# Shaping a minibinder against a cellobiose-specific IIA protein

The target is the cellobiose-specific IIA component of a bacterial phosphotransferase system (PTS), from the Terrabacteria group. The site is a mostly helical surface with a neighboring loop.

Target sequence: MTNQRIEHSMKILLLAGDARAKCMEALSAISNQEIDYAKKLLNEAQEIITNAHKVQTEIIQEEICKEYNEYSLLFSHAQDTLMTICSEINIAKQLIKIFTQYNQRLCELEKVHI

Starting binder, 70 residues: GLEEKREELEAAAEEVEERGGSREAIEELFSKFDEAFDYIFENVKDPKEQKELYRKAAKILYEAVKEYFQ

The two are predicted to dock like this:
Amino acid sequence: MTNQRIEHSMKILLLAGDARAKCMEALSAISNQEIDYAKKLLNEAQEIITNAHKVQTEIIQEEICKEYNEYSLLFSHAQDTLMTICSEINIAKQLIKIFTQYNQRLCELEKVHI
Amino acid sequence: GLEEKREELEAAAEEVEERGGSREAIEELFSKFDEAFDYIFENVKDPKEQKELYRKAAKILYEAVKEYFQ
């Protein structure tokens, strides 16, 4: 693995961490009923993931030029980390939808009982 | 806690150096990095502190591997 591939793999890990931090902040915003803010944070996390995928594509193109490379351990690790965080972001998007639907029902029930 | 995860990560990094970048030592280093990474996000609430901590963990990982992957 070249120094450039090591640095690109580490960049994927760092971008994944940055995206995860945005996702965790968005989940906190959901719990505070700040839904628009949570959506903004998840959009920012998605943009970071898009950037990480660009770096991933550059490494994949370089890897295709070599049939075998033990250096791929670091890249495989970075890919696994990135995909885990992509899944967390997708779940957070569903949590916004679920919370919005139940909060709307709760508000309607409160109107009936007041 | 956080100090324990950092010490385990640093010990794994030292093992990579002692064993000349053996596959087993590198895989253990990745495992300890993952444990620290997850612990930070599970237990540190402040986003600025999270960023500082996982970047420090990533630096330990990078410094341990860059000499063995040219």

Binder helix 2 runs past target Leu73, His77 and Arg20, helix 3 faces target Asp18 and Met10, and the tail reaches the target's N-terminus. All structures and effects on binding are computed predictions, not measurements. Each candidate is made from the parent, the best design so far, and compared with it. Replacements carry forward only when a candidate becomes the parent.

## Along the two contact helices

P47I replaces a proline in binder helix 3 that only grazes target Glu25. Predicted binding is greatly reduced, and no reliable complex emerges. A branched hydrocarbon may be a poor neighbor for the carboxylate, though so light a contact hardly explains the size of the loss.

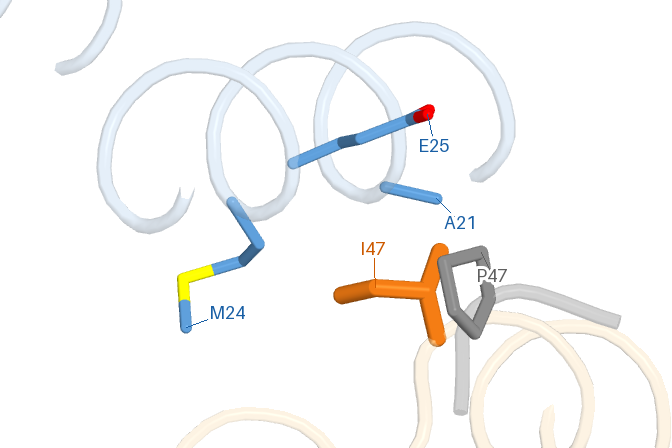
P47I beside target Ala21, Met24 and Glu25, with the old side chain gray, the new one orange and target residues blue. Each close-up shows one of several predicted models, with close polar atoms joined by dashes; some don't hold up in repeat predictions, and the text doesn't count them.

Farther along helix 3, Y62M exchanges a tyrosine resting against target Ile6 and Met10. This candidate is predicted to bind worse. Methionine keeps only the Met10 contact, and binder Leu61 loses its own contact there, suggesting looser packing across this hydrophobic patch.

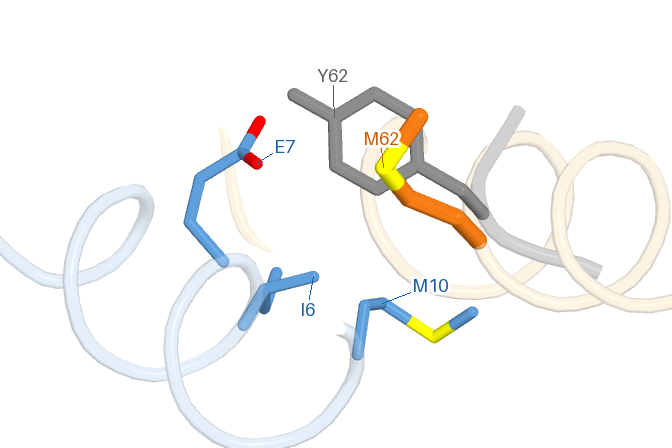
Y62M with target Ile6, Glu7 and Met10.

F41E puts an acid in helix 2, where phenylalanine covers target Gly17, Arg20, Ala21 and Met24. It is expected to hurt badly, and the binder cannot be placed with confidence. Despite the nearby arginine, this largely nonpolar surface probably offers too little to repay stripping water from a carboxylate.

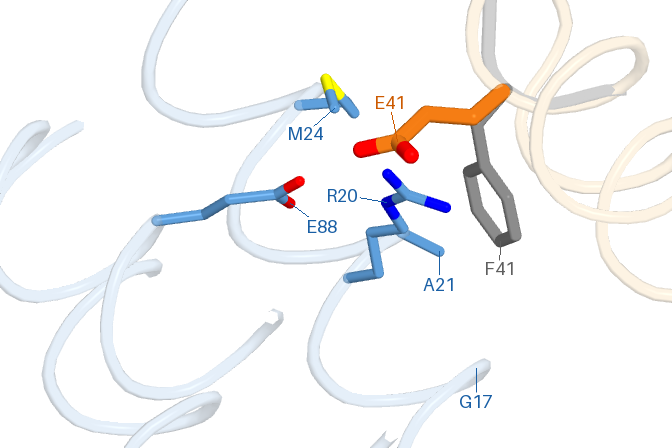
F41E laid onto the parent's pose, near target Gly17, Arg20, Ala21 and Met24.

## The tail and the helical face

F33Y+D34P+F69E alters three contacts: binder Phe33 touches target Leu13, Asp34 hydrogen-bonds to target His77, and Phe69 in the tail lies against target Ile6 and Tyr71. Predicted binding is sharply reduced, leaving no dependable structure. Proline is a plausible cause, since it removes a hydrogen-bonding side chain and can distort helix 2, but the three effects cannot be separated.

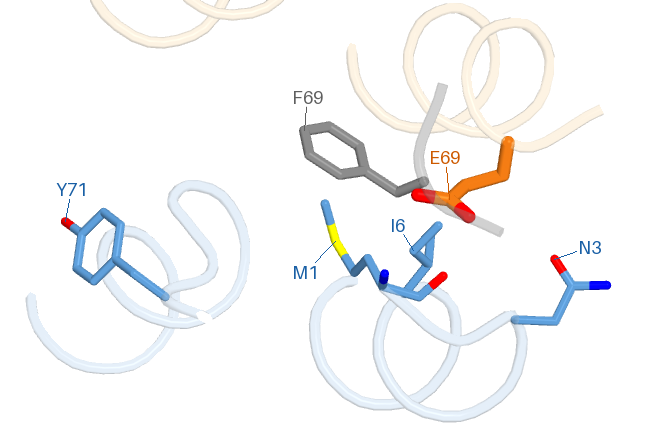
F69E near target Met1, Ile6 and Tyr71.

R55P+F69E+Q70N combines the same replacement of Phe69 with changes to binder Arg55, which forms a salt bridge with target Asp18, and Gln70, whose backbone bonds to that of target Met1 and Thr2. Predicted binding is improved, and this candidate becomes the parent.

Binder Glu69 now hydrogen-bonds to target Ser72 and the Leu74 backbone, while touching Ile6 and Leu74. Binder Asn70 bonds to target Arg5 and Glu70, and Pro55 meets target Leu14. The tail's new polar network may outweigh the lost salt bridge, although no single replacement can take the credit here.

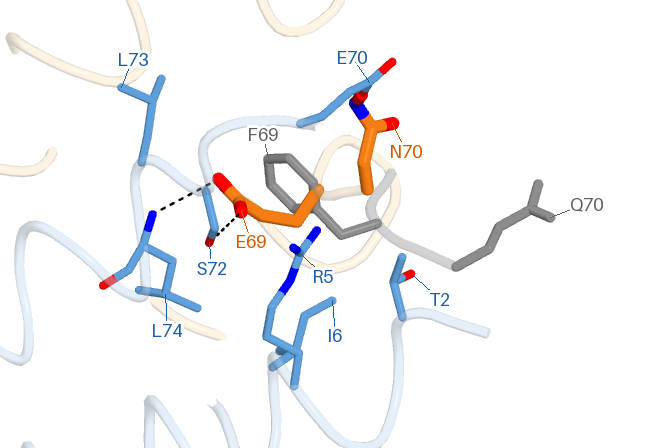
F69E and Q70N among target Arg5, Ile6, Glu70, Ser72 and Leu74.

## Around the aromatic center

In F33T+F41W+Y54L, the outgoing Phe33 only brushes target Leu13 and His77, Phe41 covers the patch from target Gly17 to Met24, and Tyr54 lies over target Leu14, Gly17 and Asp18, hydrogen-bonding to the last. The candidate is predicted to bind worse. Binder Trp41 shifts toward target Asp18, Thr33 and Leu54 make little contact, and Phe37 loses packing too. The aromatic side chains seem to fit as a group.

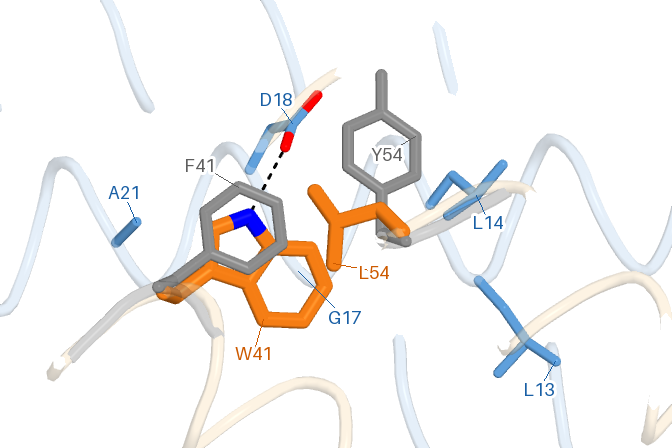
F41W and Y54L by target Leu14, Gly17, Asp18 and Ala21, with the parent laid onto the new pose.

I26V+D34L+Y54N shortens an isoleucine touching target Leu73, and replaces both the aspartate bonded to target His77 and the tyrosine over target Gly17. Predicted binding is much reduced, with no trustworthy placement. Leucine's side chain cannot hydrogen-bond and asparagine covers less surface than a ring, so either may contribute.

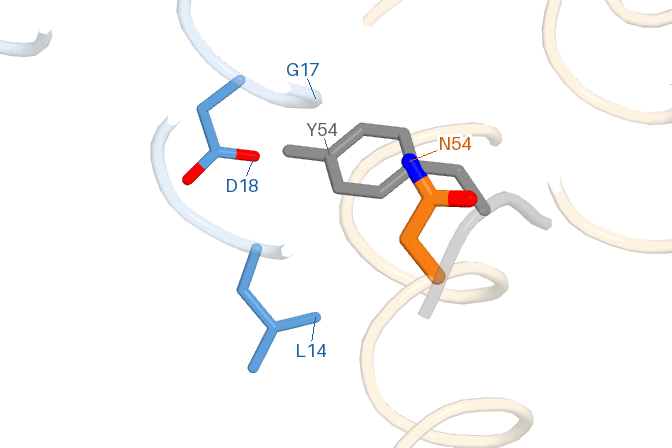
Y54N facing target Leu14, Gly17 and Asp18.

D34E+F41Y+Q50N lengthens the acid at target His77, adds a hydroxyl to the ring by target Met24, and shortens a glutamine that skims target Ala21 and Met24. Together these are expected to hurt greatly, and the bound arrangement becomes uncertain. Each preserves much of the original chemistry, which suggests that exact length or shape matters at one or more of these positions.

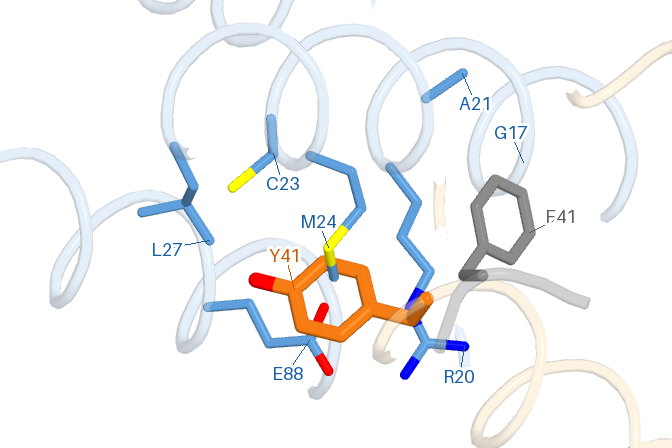
F41Y laid onto the parent's pose, near target Arg20, Met24, Leu27 and Glu88.

## Helix 3 and its neighbors

R23E+P55R+Y62I reverses a charge beside target Leu73, restores arginine where proline touches target Leu14, and replaces the tyrosine on target Ile6 and Met10. The result is predicted to bind better and becomes the parent.

Binder Glu23 still touches target Leu73, Arg55 regains the salt bridge to target Asp18, and Ile62 spans target Met10 and Leu74. Binder Phe33 also returns to target Leu13. The restored charge pair, a helix relieved of proline, and isoleucine's reach to a leucine that methionine missed could all contribute.

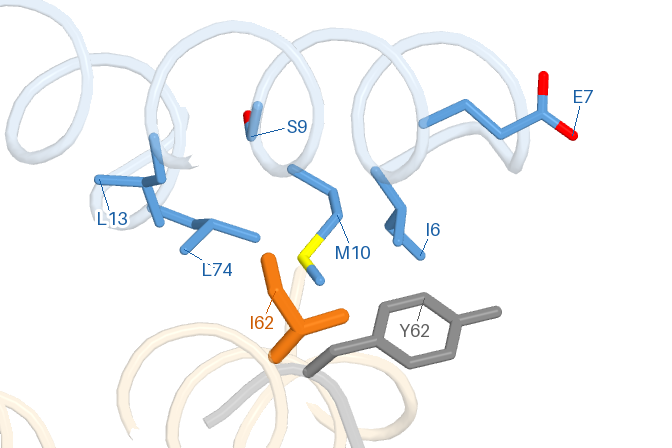
Y62I among target Ile6, Met10, Leu13 and Leu74.

Y54K changes only the tyrosine, which in this parent rests on target Gly17 and Arg20. Predicted binding is severely reduced, and no convincing complex forms. Glycine leaves a flat opening on a helix that a ring can cover. Lysine probably fills it poorly, while bringing positive charge near the arginine.

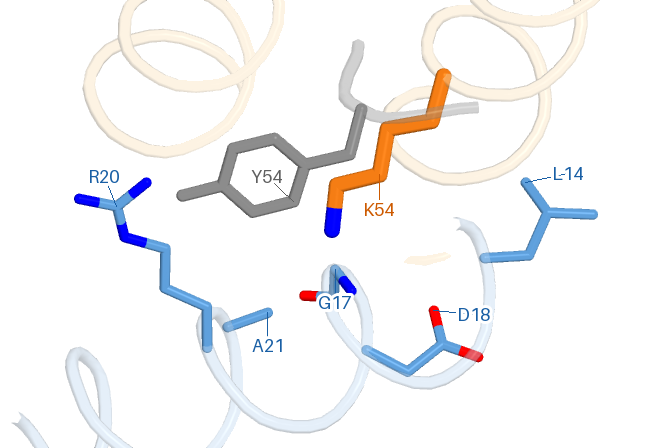
Y54K near target Gly17, Asp18 and Arg20.

F33L+D38L+V65I involves the ring on target Leu13, an aspartate paired with target Arg20 but close to Glu88, and a valine against target Leu74. This candidate is predicted to bind far worse, and its position is unresolved. Losing the salt bridge may cost more than is gained by easing repulsion between acids, though the other replacements could also disturb packing.

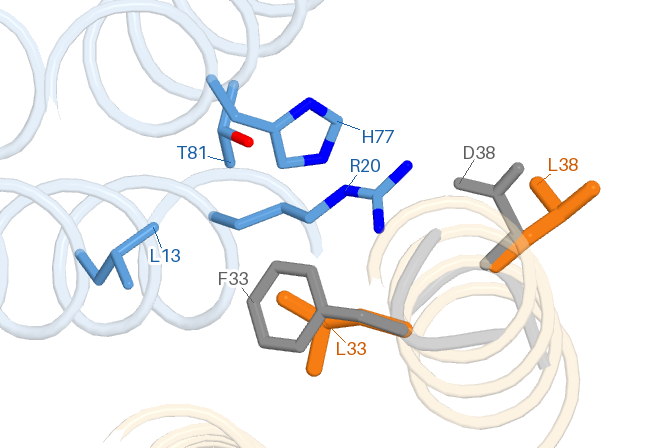
F33L and D38L laid onto the parent's pose, with target Leu13, Arg20 and His77.

## The patch from target Ser72 to His77

E69F returns phenylalanine to the tail, where glutamate hydrogen-bonds to target Ser72 and the Leu74 backbone. The reversal is expected to hurt greatly and yields no reliable arrangement. A phenyl ring cannot replace those bonds, so this single change supports a role for binder Glu69 in the earlier gain.

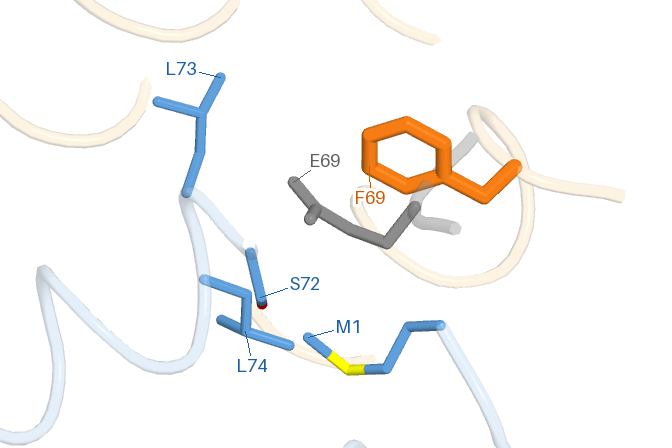
E69F laid onto the parent's pose, beside target Ser72, Leu73 and Leu74.

F30L trades the helix 2 ring lying on target Leu73 and His77 for a smaller aliphatic group. Predicted binding is strongly reduced. Leucine touches both residues still, but binder Phe33 leaves target Leu13 and Phe37 loses a backbone hydrogen bond to target Arg20. The ring may help set how the whole helix sits.

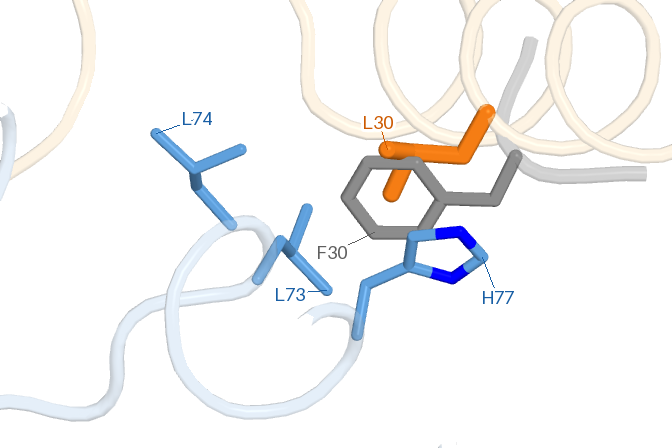
F30L against target Leu73, Leu74 and His77.

## The ends of the interface

P47S revisits the binder proline, which now rests against target Glu25. Predicted binding is improved, making this candidate the parent. Serine hydrogen-bonds to that glutamate and also touches target Ala21. A small hydrogen-bond donor appears to suit this acidic edge, offering something neither proline nor isoleucine has in its side chain.

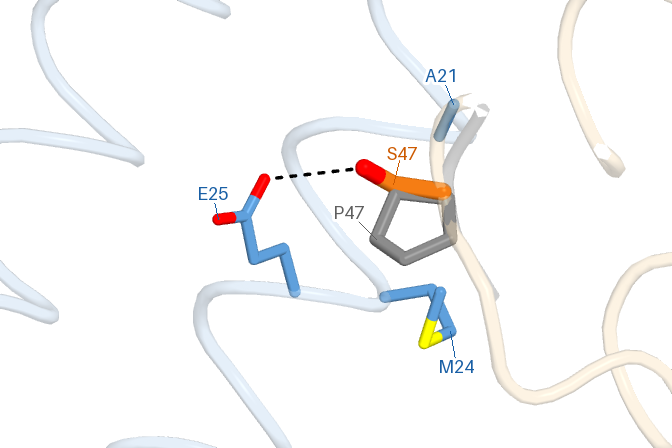
P47S beside target Ala21, Met24 and Glu25.

F41M+K66R+N70R replaces the ring on target Arg20 and Met24, a lysine on target Ile6, and the terminal asparagine contacting target Thr2 and Glu70. The candidate is predicted to bind much worse. Binder Arg70 gains a salt bridge to target Glu70 and the other two positions keep their partners, while Phe33 loses target Leu13 and Phe37 its bond to target Arg20. These contacts do not readily explain so large a drop.

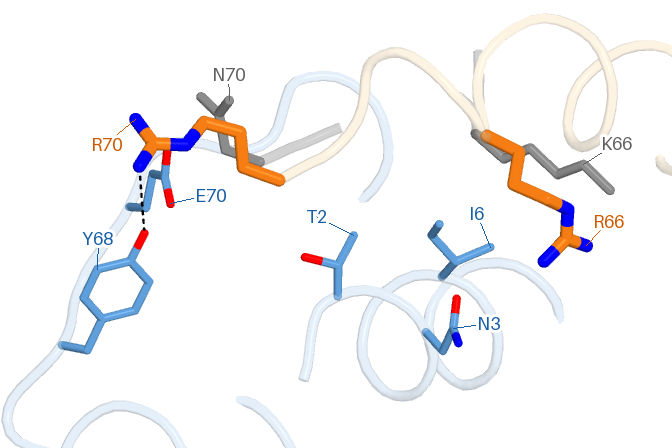
N70R and K66R near target Thr2, Ile6 and Glu70.

## The hydrophobic middle and target Arg20

A58L enlarges a helix 3 alanine tucked against target Met10 and Leu13. It is expected to hurt severely. Leucine contacts target Leu13 and Leu14 instead, and binder Phe33 loses its hold on Leu13. The helices probably approach too closely here to accept extra bulk without rearranging.

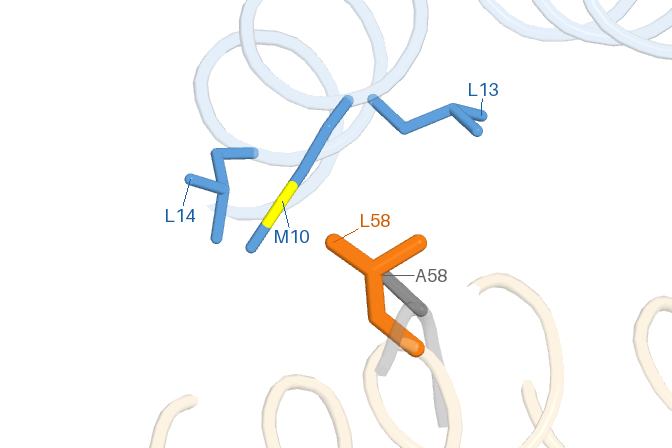
A58L against target Met10, Leu13 and Leu14.

D38Q+K51Q+V65W neutralizes the partner of target Arg20 and a lysine touching target Asp18 and Ala21, and enlarges the valine on target Leu74. Predicted binding is greatly reduced, with no credible placement. Crowding by tryptophan and loss of the salt bridge are both reasonable explanations.

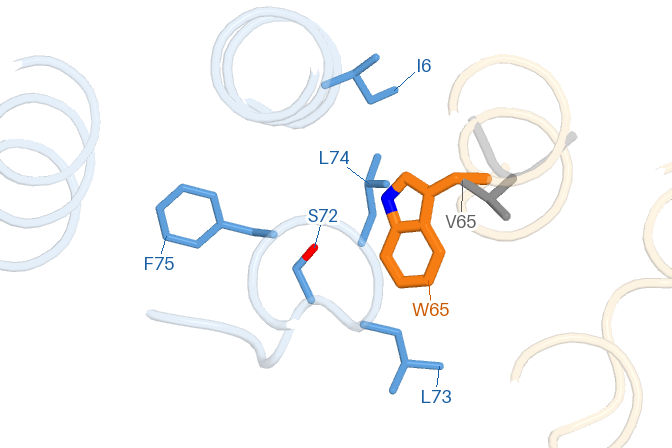
V65W laid onto the parent's pose, near target Ile6, Ser72 and Leu74.

D38N+Y54V+I62F changes the same aspartate, the tyrosine over target Gly17, Arg20 and Ala21, and the isoleucine on target Met10 and Leu74. This candidate is predicted to bind worse. The binder shifts: Asn38 scarcely reaches target Arg20, Val54 moves to target Met10, Leu13 and Leu14, and Phe62 extends toward the target's N-terminus. The new packing apparently does not make up for the contacts given up.

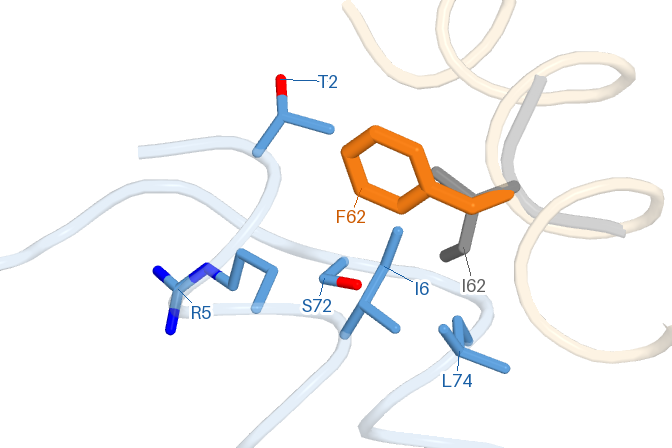
I62F near target Thr2, Arg5, Ile6 and Leu74, with the parent laid onto the new pose.

I26V+D38E+F41W trims the side chain on target Leu73, extends the acid paired with target Arg20, and enlarges the ring on target Arg20 and Met24. Predicted binding is sharply reduced. Tryptophan reaches target Leu27, but binder Val26 and Glu38 hardly meet their partners, and Ser47 loses its bond to target Glu25. Keeping a charge seems insufficient when the surrounding geometry changes.

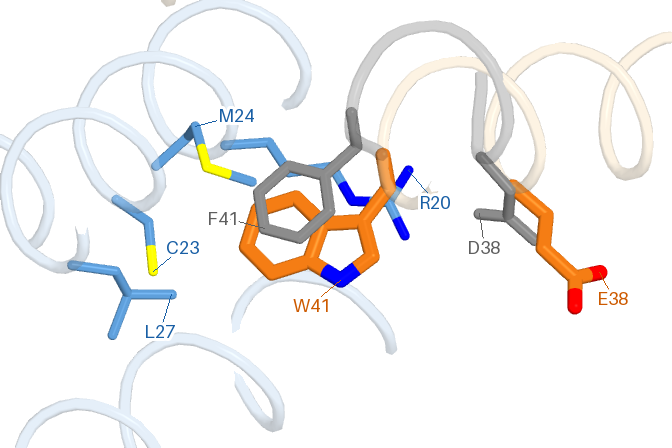
F41W and D38E with target Arg20, Met24 and Leu27.

## What the target wants from a binder

The best design is the parent established by P47S, and it is predicted to bind far better than the start, with a confidently modelled interface. It carries R23E+P47S+Y62I+F69E+Q70N, position 55 having returned to arginine.

Final sequence: GLEEKREELEAAAEEVEERGGSEEAIEELFSKFDEAFDYIFENVKDSKEQKELYRKAAKILIEAVKEYEN

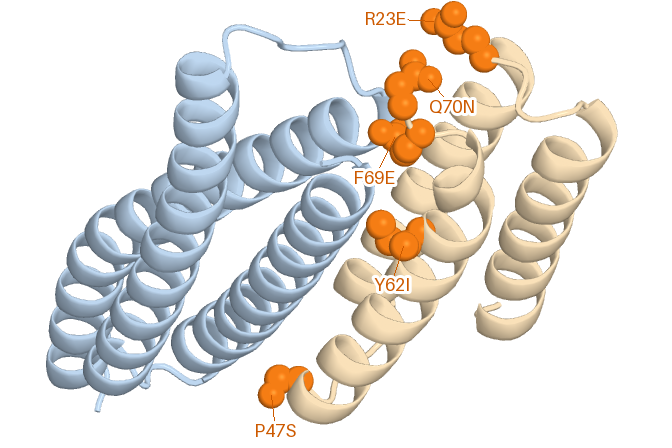
The final complex, with the target pale blue, the binder pale orange and side chains that differ from the start as orange spheres.

The predictions favor an aromatic center: binder Phe30 on target Leu73 and His77, Phe41 on target Arg20 and Met24, and Tyr54 over target Gly17. Single replacements support all three. Binder Phe33 and Phe37 complete this surface, though neither is tested alone. Beside it, compact side chains are favored, with alanine at binder position 58 and, less certainly, isoleucine at 62 and valine at 65.

At the edges, the predictions favor well-placed hydrogen bonds, from binder Ser47 to target Glu25 and from binder Glu69 to target Ser72 and the Leu74 backbone. They also favor keeping binder Asp34 and Asp38 opposite target His77 and Arg20, although that evidence comes only from combined replacements.

The changes expected to hurt are shrinking the central rings or replacing them with charges, adding bulk at binder position 58, and putting large hydrophobic side chains at 47 or 69, where the target offers polar partners.